Client: My target is the ferredoxin component of the naphthalene 1,2-dioxygenase/salicylate 5-hydroxylase system from Pseudomonadota: MSNWTDVAAEADLFEGAGIPVSPGGRDIALFAVEGEVFATDNLCTHGNARLCDGFVEGHEIECPFHQGRFDLRTGEATLPPCTQPIKVWPVKVEGGRVFLSLG

My starting design is an 81-residue minibinder: RRYKKPPPRSRMERLLREALRQVDPSLASPARIDFLVEMLYRGALEGRKFFGGFSDASPALRRRGQEAVAEVFERELERAQ

Predicted starting complex, target first:
């Protein structure tokens, strides 16, 4: 049995947009892509940029300041200057709400 | 299709400021307007949509602000054709 934390309404997301959530004080970004929801740490591993304010393209998120990219499914850094992966969090959507497994 | 003749930045600043003030004056900060102009122009020049810039707004205002910006930007792209 996983512990799931309610972090947002599904209606707060729309395709290609990121939003921030702060469950337990963690700065986490949510993204809606092709009917799925993904969650990453919000702070880019290269610099002090919020990924929720970046460009979403396919299953990648591009940092707004230095244009490095991460895969939303795995957290792997996919384009320099980003080289360190970003943490991703398990997500489920139930009853119009978005839940994260924080551990 | 590339943006043939982009509107002046000062015009976009004014239009975005007006649209965001109609949603809620707290959304029309100079810092947010500057960020939006930069990212929207970068996106337009590269053929990419941009929806960020509201990470510090409440959820209810964020969506309304994003929609207002998209409407302004689409209208100006059509006007500039």
């Amino acid at each position: 049995m996983s512990n799931w934390t309610d972090v947002a309404a599904e209606a707060d997301l729309f395709e290609g947009a990121g939003i921030p959530v702060s469950p337990g004080g963690r700065d986490i970004a949510l993204f809606a892509v092709e009917g799925e929801v993904f969650a990453t740490d919000n702070l880019c591993t290269h610099g002090n940029a919020r990924l929720c304010d970046g460009f979403v393209e396919g299953h990648e998120i591009e940092c707004p300041f230095h244009q490095g990219r991460f895969d939303l499914r795995t957290g792997e850094a996919t384009l320099p200057p980003c080289t360190q992966p970003i943490k991703v969090w398990p997500v489920k959507v139930e009853g119009g709400r978005v839940f994260l497994s924080l551990g | 299709r590339r943006y043939k003749k982009p509107p002046p930045r000062s015009r976009m600043e004014r239009l975005l400021r007006e649209a965001l003030r109609q949603v809620d004056p707290s959304l029309a900060s100079p810092a947010r307007i500057d960020f939006l102009v930069e990212m929207l122009y970068r996106g337009a020049l590269e053929g990419r949509k941009f929806f960020g810039g509201f990470s510090d707004a409440s959820p209810a205002l964020r969506r309304r602000g994003q929609e207002a910006v998209a409407e302004v930007f689409e209208r100006e792209l059509e006007r500039a054709q």

What is the site like?

Consultant: The target offers hydrophobic patches at Phe55 and Pro64, and at Phe14, Ala17, Ile19 and Pro20, along with acidic Asp53, Glu57 and Glu62. The binder meets them with helix 2, helix 3 and the loop between. All structures and outcomes here are computed, not measured.

Client: What does F51V/R63A/Q66R/F73I do?

Consultant: It is predicted to impair binding severely. The binder's Phe51, Arg63 and Gln66 all lie against target Phe14 at the start, while Phe73 has no lasting contact. The mutant cannot be placed reliably, so lost coverage of Phe14 is only a possible cause.

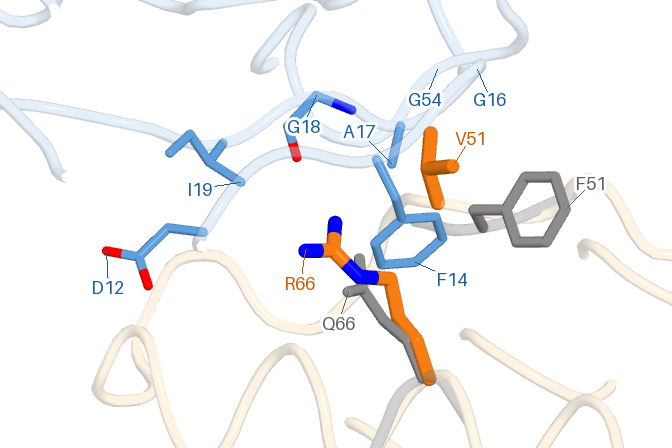
F51V/Q66R overlaid on the earlier pose near target Phe14 and Ala17, with old side chains gray, new ones orange and target residues blue. Each close-up shows one of several predicted models, with close polar atoms joined by dashes; the description keeps to bonds found in a majority of the models.

Client: And F50W/F51Q/Q66R?

Consultant: Predicted affinity rises sharply, making this the best design so far. In the binder's loop, Trp50 stays against target Phe55 and adds a hydrogen bond to the Asp53 backbone. Binder Gln51 trades hydrophobic contact for hydrogen bonds to the target backbone at Glu15 and Gly16. On helix 3, Arg66 retains target Phe14 and reaches the Gly18 backbone. Pairing with exposed backbone plausibly outweighs the contacts lost by binder Phe35 and Ser55, though no change can be credited alone.

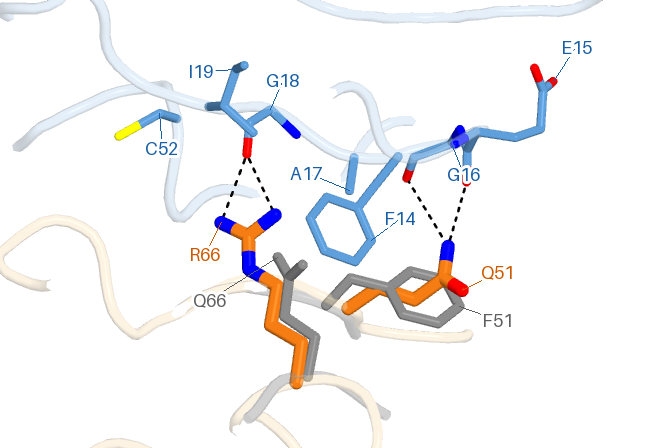
F51Q/Q66R beside target Phe14, Glu15, Gly16 and Gly18.

Client: Building on that, what about M39Q/R42K/R48G/R62M?

Consultant: This mutant is predicted to bind far more weakly. Its placement is uncertain, but glycine cannot keep binder Arg48's salt bridges to target Glu57 and Glu62. Glutamine also puts a polar group where binder Met39 meets target Phe55 and Pro64, which may add to the loss.

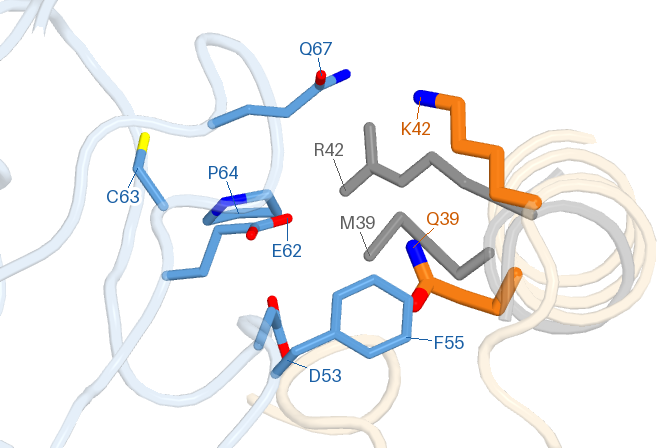
R42K/M39Q overlaid on the earlier pose near target Phe55, Pro64 and Gln67.

Client: How does M39T/W50G/G52E fare?

Consultant: It is predicted to be strongly deleterious, with no dependable bound arrangement. Binder Met39 and Trp50 both cover target Phe55, and both shrink. The binder's new Glu52 might also be repelled by target Asp53, which the glycine only grazes.

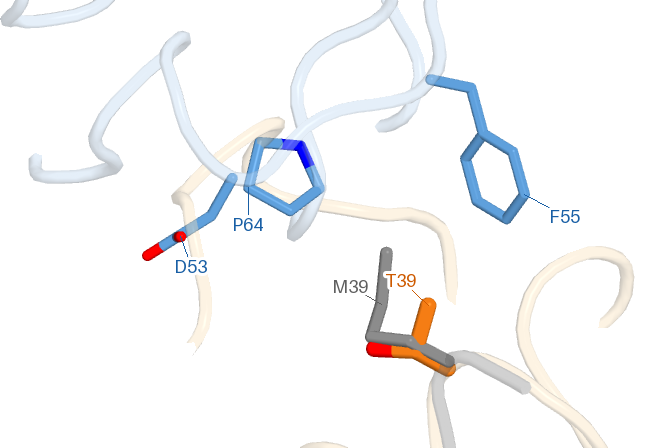
M39T overlaid on the earlier pose near target Asp53, Phe55 and Pro64.

Client: What happens with R48E/K49M/S55M/R62Y?

Consultant: Predicted affinity falls steeply, and the new contacts are unclear. Reversing the charge at binder position 48 would face an acid toward target Glu57 and Glu62. That is a likely cost, as is extra bulk where binder Ser55 meets target Pro20 and Asp53.

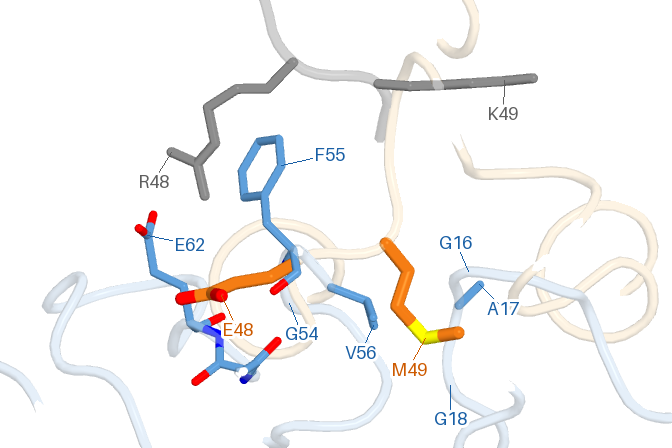
R48E/K49M overlaid on the earlier pose near target Phe55 and Glu62.

Client: And G43M/R48F/S55F?

Consultant: Much weaker binding is predicted, without a trustworthy model of the complex. Phenylalanine cannot replace the salt bridges of binder Arg48. The binder's small Gly43 and Ser55 already reach target Phe55 and Pro20 respectively, so large replacements may not fit.

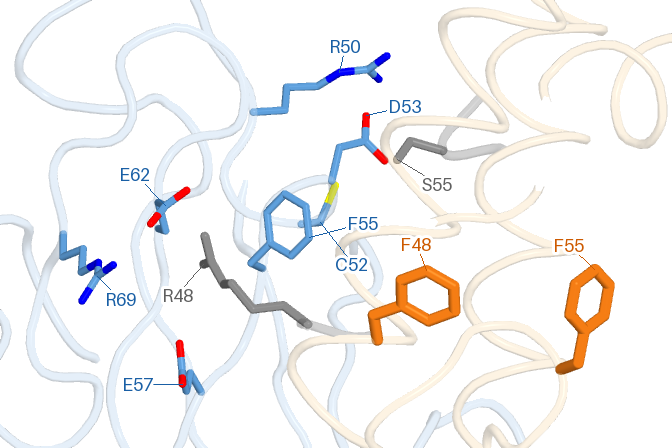
R48F/S55F overlaid on the earlier pose near target Asp53, Glu57 and Glu62.

Client: What about K4P/Q51L/R66Q/V72I?

Consultant: These changes are predicted to impair binding greatly. Binder Lys4 and Val72 make no persistent contact, whereas Gln51 and Arg66 bond to the target backbone at Glu15, Gly16 and Gly18. Leucine's side chain cannot hydrogen-bond and glutamine is shorter than arginine, a plausible explanation although the mutant's position is unresolved.

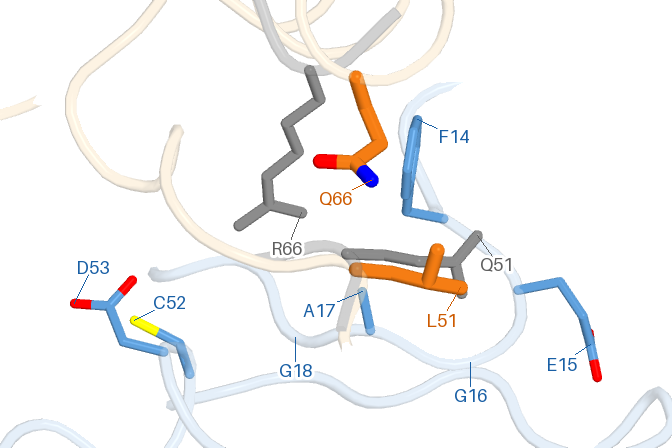
R66Q/Q51L beside target Glu15, Gly16 and Gly18.

Client: How does R14P/W50F/Q51V compare?

Consultant: Predicted affinity falls a long way. Binder Phe50 still touches target Phe55, and binder Val51 meets target Ala17, but the hydrogen bonds from both positions vanish, as do those from binder Gly53 and Arg63. Hydrophobic contact seems a poor substitute, though the new proline could also disturb helix 1.

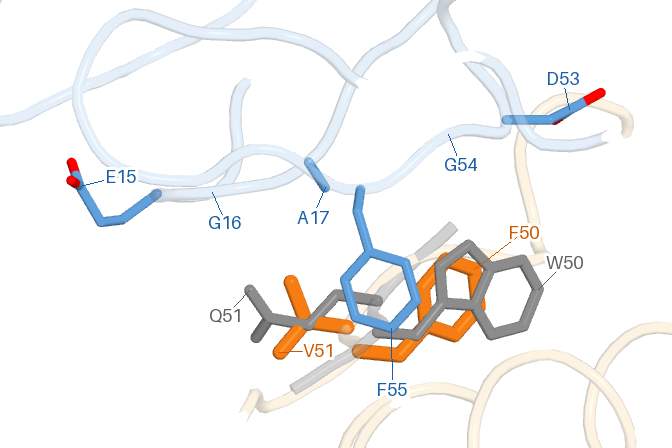
W50F/Q51V beside target Ala17, Asp53 and Phe55.

Client: And M39V/K49L/R62Y/R66S?

Consultant: That combination is predicted to be highly deleterious, and it has no clear docking position. Serine is probably too short to span target Phe14 and Gly18 as binder Arg66 does. Valine may likewise fall short of target Phe55 and Pro64, which binder Met39 reaches.

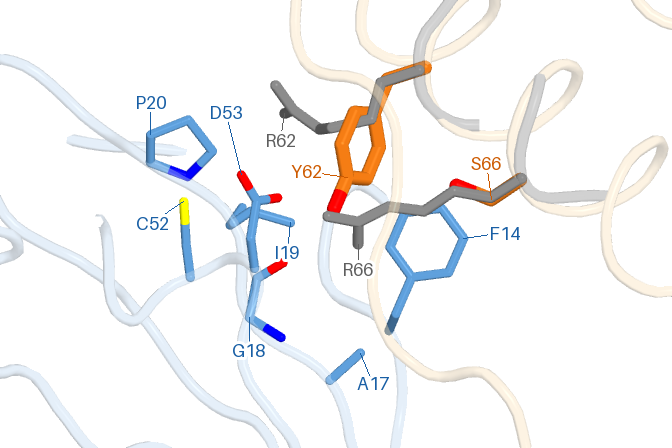
R66S/R62Y overlaid on the earlier pose near target Phe14, Gly18 and Ile19.

Client: What does Q22E/L45A/R48K/S55A do?

Consultant: It is predicted to improve binding and becomes the best design so far. Binder Lys48 keeps the salt bridge to target Glu62, while merely resting against Glu57. Binder Ala55 stays on target Pro20 without serine's hydrogen bond to Asp53, and a salt bridge appears between binder Asp56 and target Arg50. That new pair may offset the losses. Binder positions 22 and 45 have no regular target contact, though indirect effects are possible.

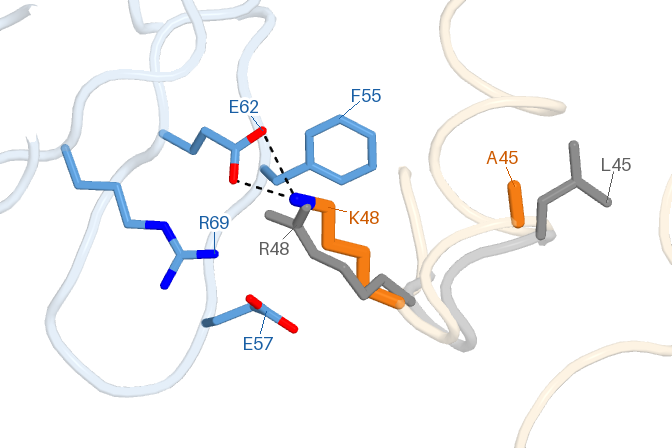
R48K/L45A with target Phe55, Glu57, Glu62 and Arg69.

Client: From there, what about M39W/R62I/R63A/R66L?

Consultant: It is predicted to bind much more weakly, and its contacts cannot be trusted. The replaced helix 3 arginines cover target Phe14 and Ile19 and bond to the backbone at Ala11 and Gly18. Arginine offers a long hydrocarbon stem with a polar tip, and these replacements supply only hydrocarbon. Binder Trp39 may also crowd the interface.

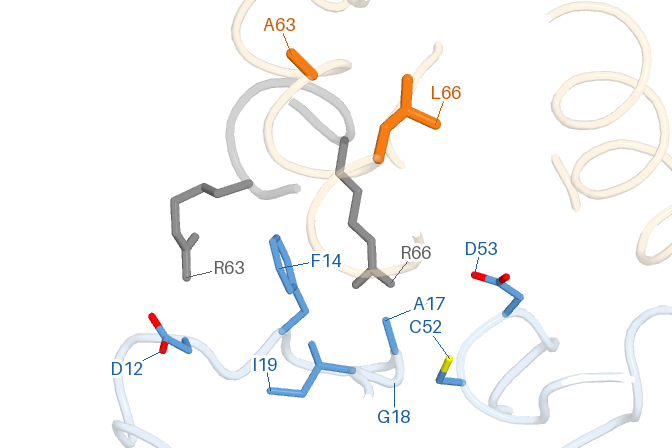
R66L/R63A overlaid on the earlier pose near target Phe14 and Gly18.

Client: And G43A/K48R/K49P/W50F?

Consultant: A large fall in affinity is predicted. Binder Arg48 regains the salt bridge to target Glu57, and binder Ala43 contacts target Phe55. However, binder positions 50, 51 and 53 lose their hydrogen bonds to the target. Removing tryptophan's ring NH or adding proline may unsettle the whole loop.

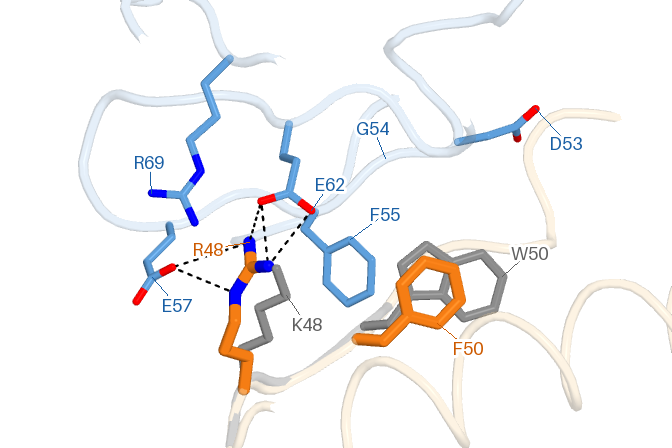
K48R/W50F beside target Asp53, Phe55, Glu57 and Glu62.

Client: How does P6L/S10D/M12L/R79A fare?

Consultant: It is predicted to bind more tightly, so it is now the best design so far. These binder positions lie in the opening loop, helix 1 and helix 3, and none holds a target contact before or after. The contacts do not explain the gain.

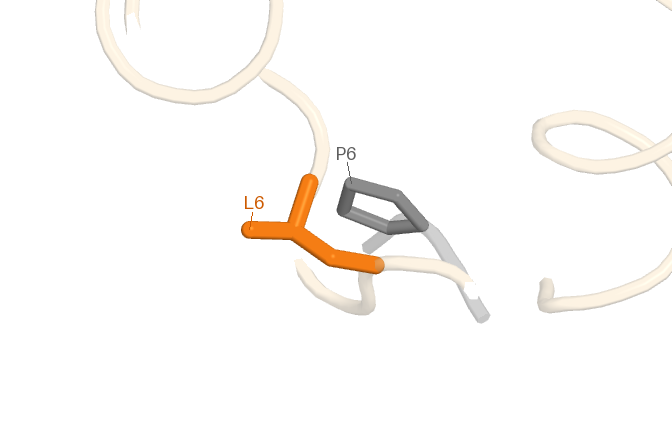
P6L, with no target residue close enough to be drawn.

Client: What happens with F35V/M39Y/G43Y/Q51N?

Consultant: Predicted affinity falls heavily, leaving the binding geometry in doubt. Valine would shrink the surface that binder Phe35 offers target Asp53 and Phe65, while two tyrosines may crowd target Phe55. Asparagine may also be too short for binder Gln51's bond to the target's Glu15 backbone.

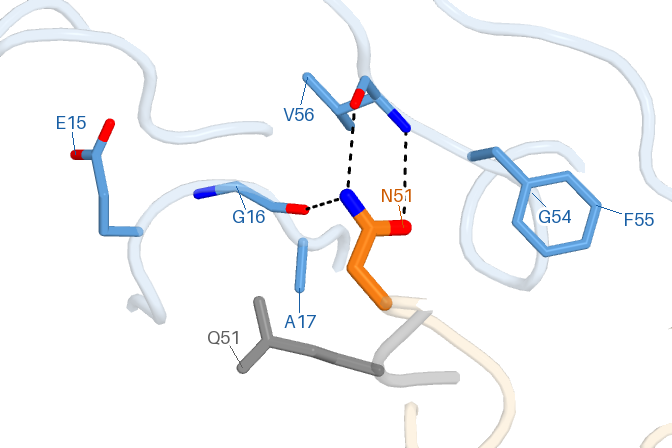
Q51N beside target Glu15, Gly16 and Ala17.

Client: And E22Q/V37L/W50F/R66Q?

Consultant: This mutant is predicted to be deleterious. Binder Phe50 retains target Phe55 but loses the Asp53 backbone bond. Binder Gln66 only brushes target Phe14 and Ala17, with no bond to Gly18. Binder Arg42 and Gln51 lose hydrogen bonds too. These losses are the likelier cause, since binder positions 22 and 37 make no sustained contact.

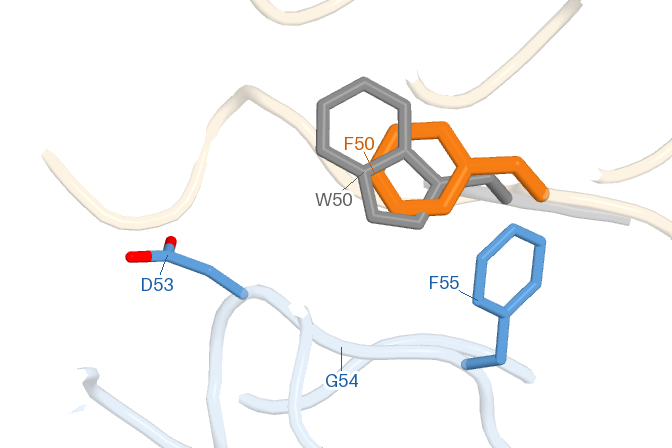
W50F beside target Asp53, Gly54 and Phe55.

Client: What about F35N/K48H/A55F/R63V?

Consultant: It is predicted to impair binding badly, with no reliable placement. Mostly neutral histidine is probably a poor stand-in for binder Lys48 opposite target Glu62, and phenylalanine may not fit beside target Pro20. The contacts of binder Phe35 and Arg63 are also at risk.

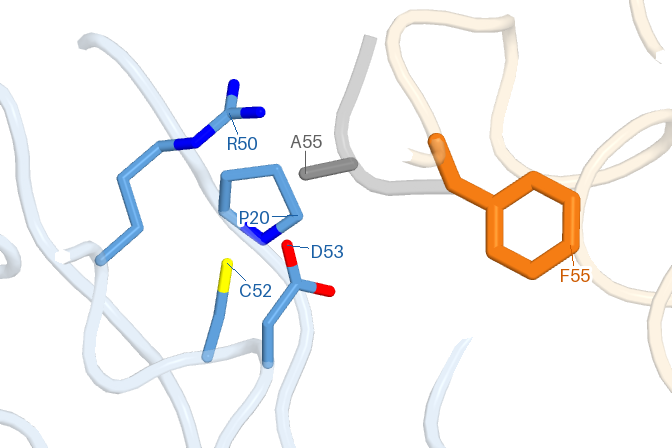
A55F overlaid on the earlier pose near target Pro20, Arg50 and Asp53.

Client: How does E46Q/A55E/R62Y compare?

Consultant: Far weaker binding is predicted, and the complex is poorly defined. Neutralizing binder Glu46 should ease repulsion from target Glu62, but binder Glu55 would bring bulk and negative charge near target Asp53. Tyrosine may also fit less well than binder Arg62 across target Phe14, Ile19 and Pro20.

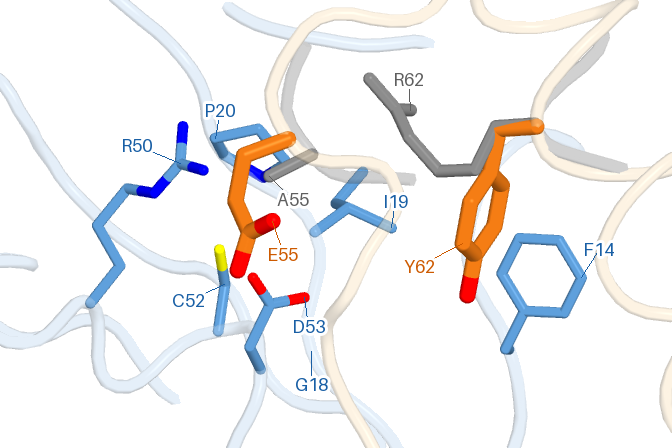
R62Y/A55E overlaid on the earlier pose near target Ile19, Pro20 and Asp53.

Client: Which design is best overall?

Consultant: The one carrying F50W/F51Q/Q66R, Q22E/L45A/R48K/S55A and P6L/S10D/M12L/R79A, which is predicted to bind far more tightly than the start: RRYKKLPPRDRLERLLREALREVDPSLASPARIDFLVEMLYRGAAEGKKWQGGFADASPALRRRGREAVAEVFERELEAAQ

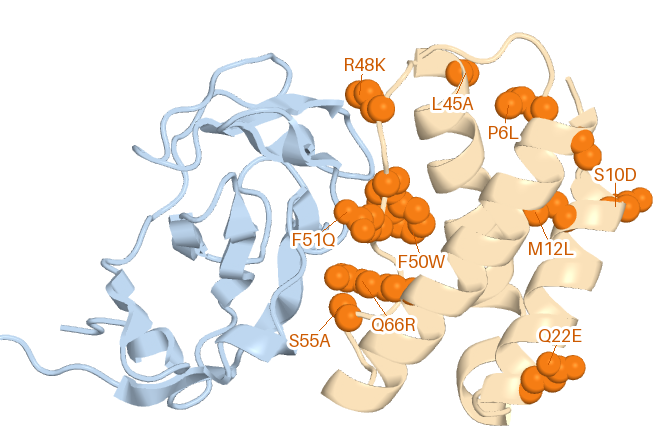
The final complex, with the target pale blue, the binder pale orange and side chains that differ from the start as orange spheres.

Client: So what does this target want from a binder?

Consultant: The predictions favor side chains that cover its hydrophobic patches while hydrogen-bonding to nearby backbone. Binder Trp50 does this at target Phe55 and Asp53, Gln51 at target Ala17 and Glu15, and Arg66 at target Phe14 and Gly18. Binder Arg62 and Arg63 extend the cover over Phe14. Elsewhere on the binder, the favored design has hydrophobic Phe35 and Met39, positive Arg42 and Lys48 facing target Glu62, and a small residue at position 55 beside target Pro20.

On the binder, the predictions argue against returning to phenylalanine at 50, making 51 hydrophobic, removing the positive charge at 48, enlarging 55, or replacing Met39 or the interface arginines of helix 3. Because every mutant combines several changes, each of these preferences is an inference.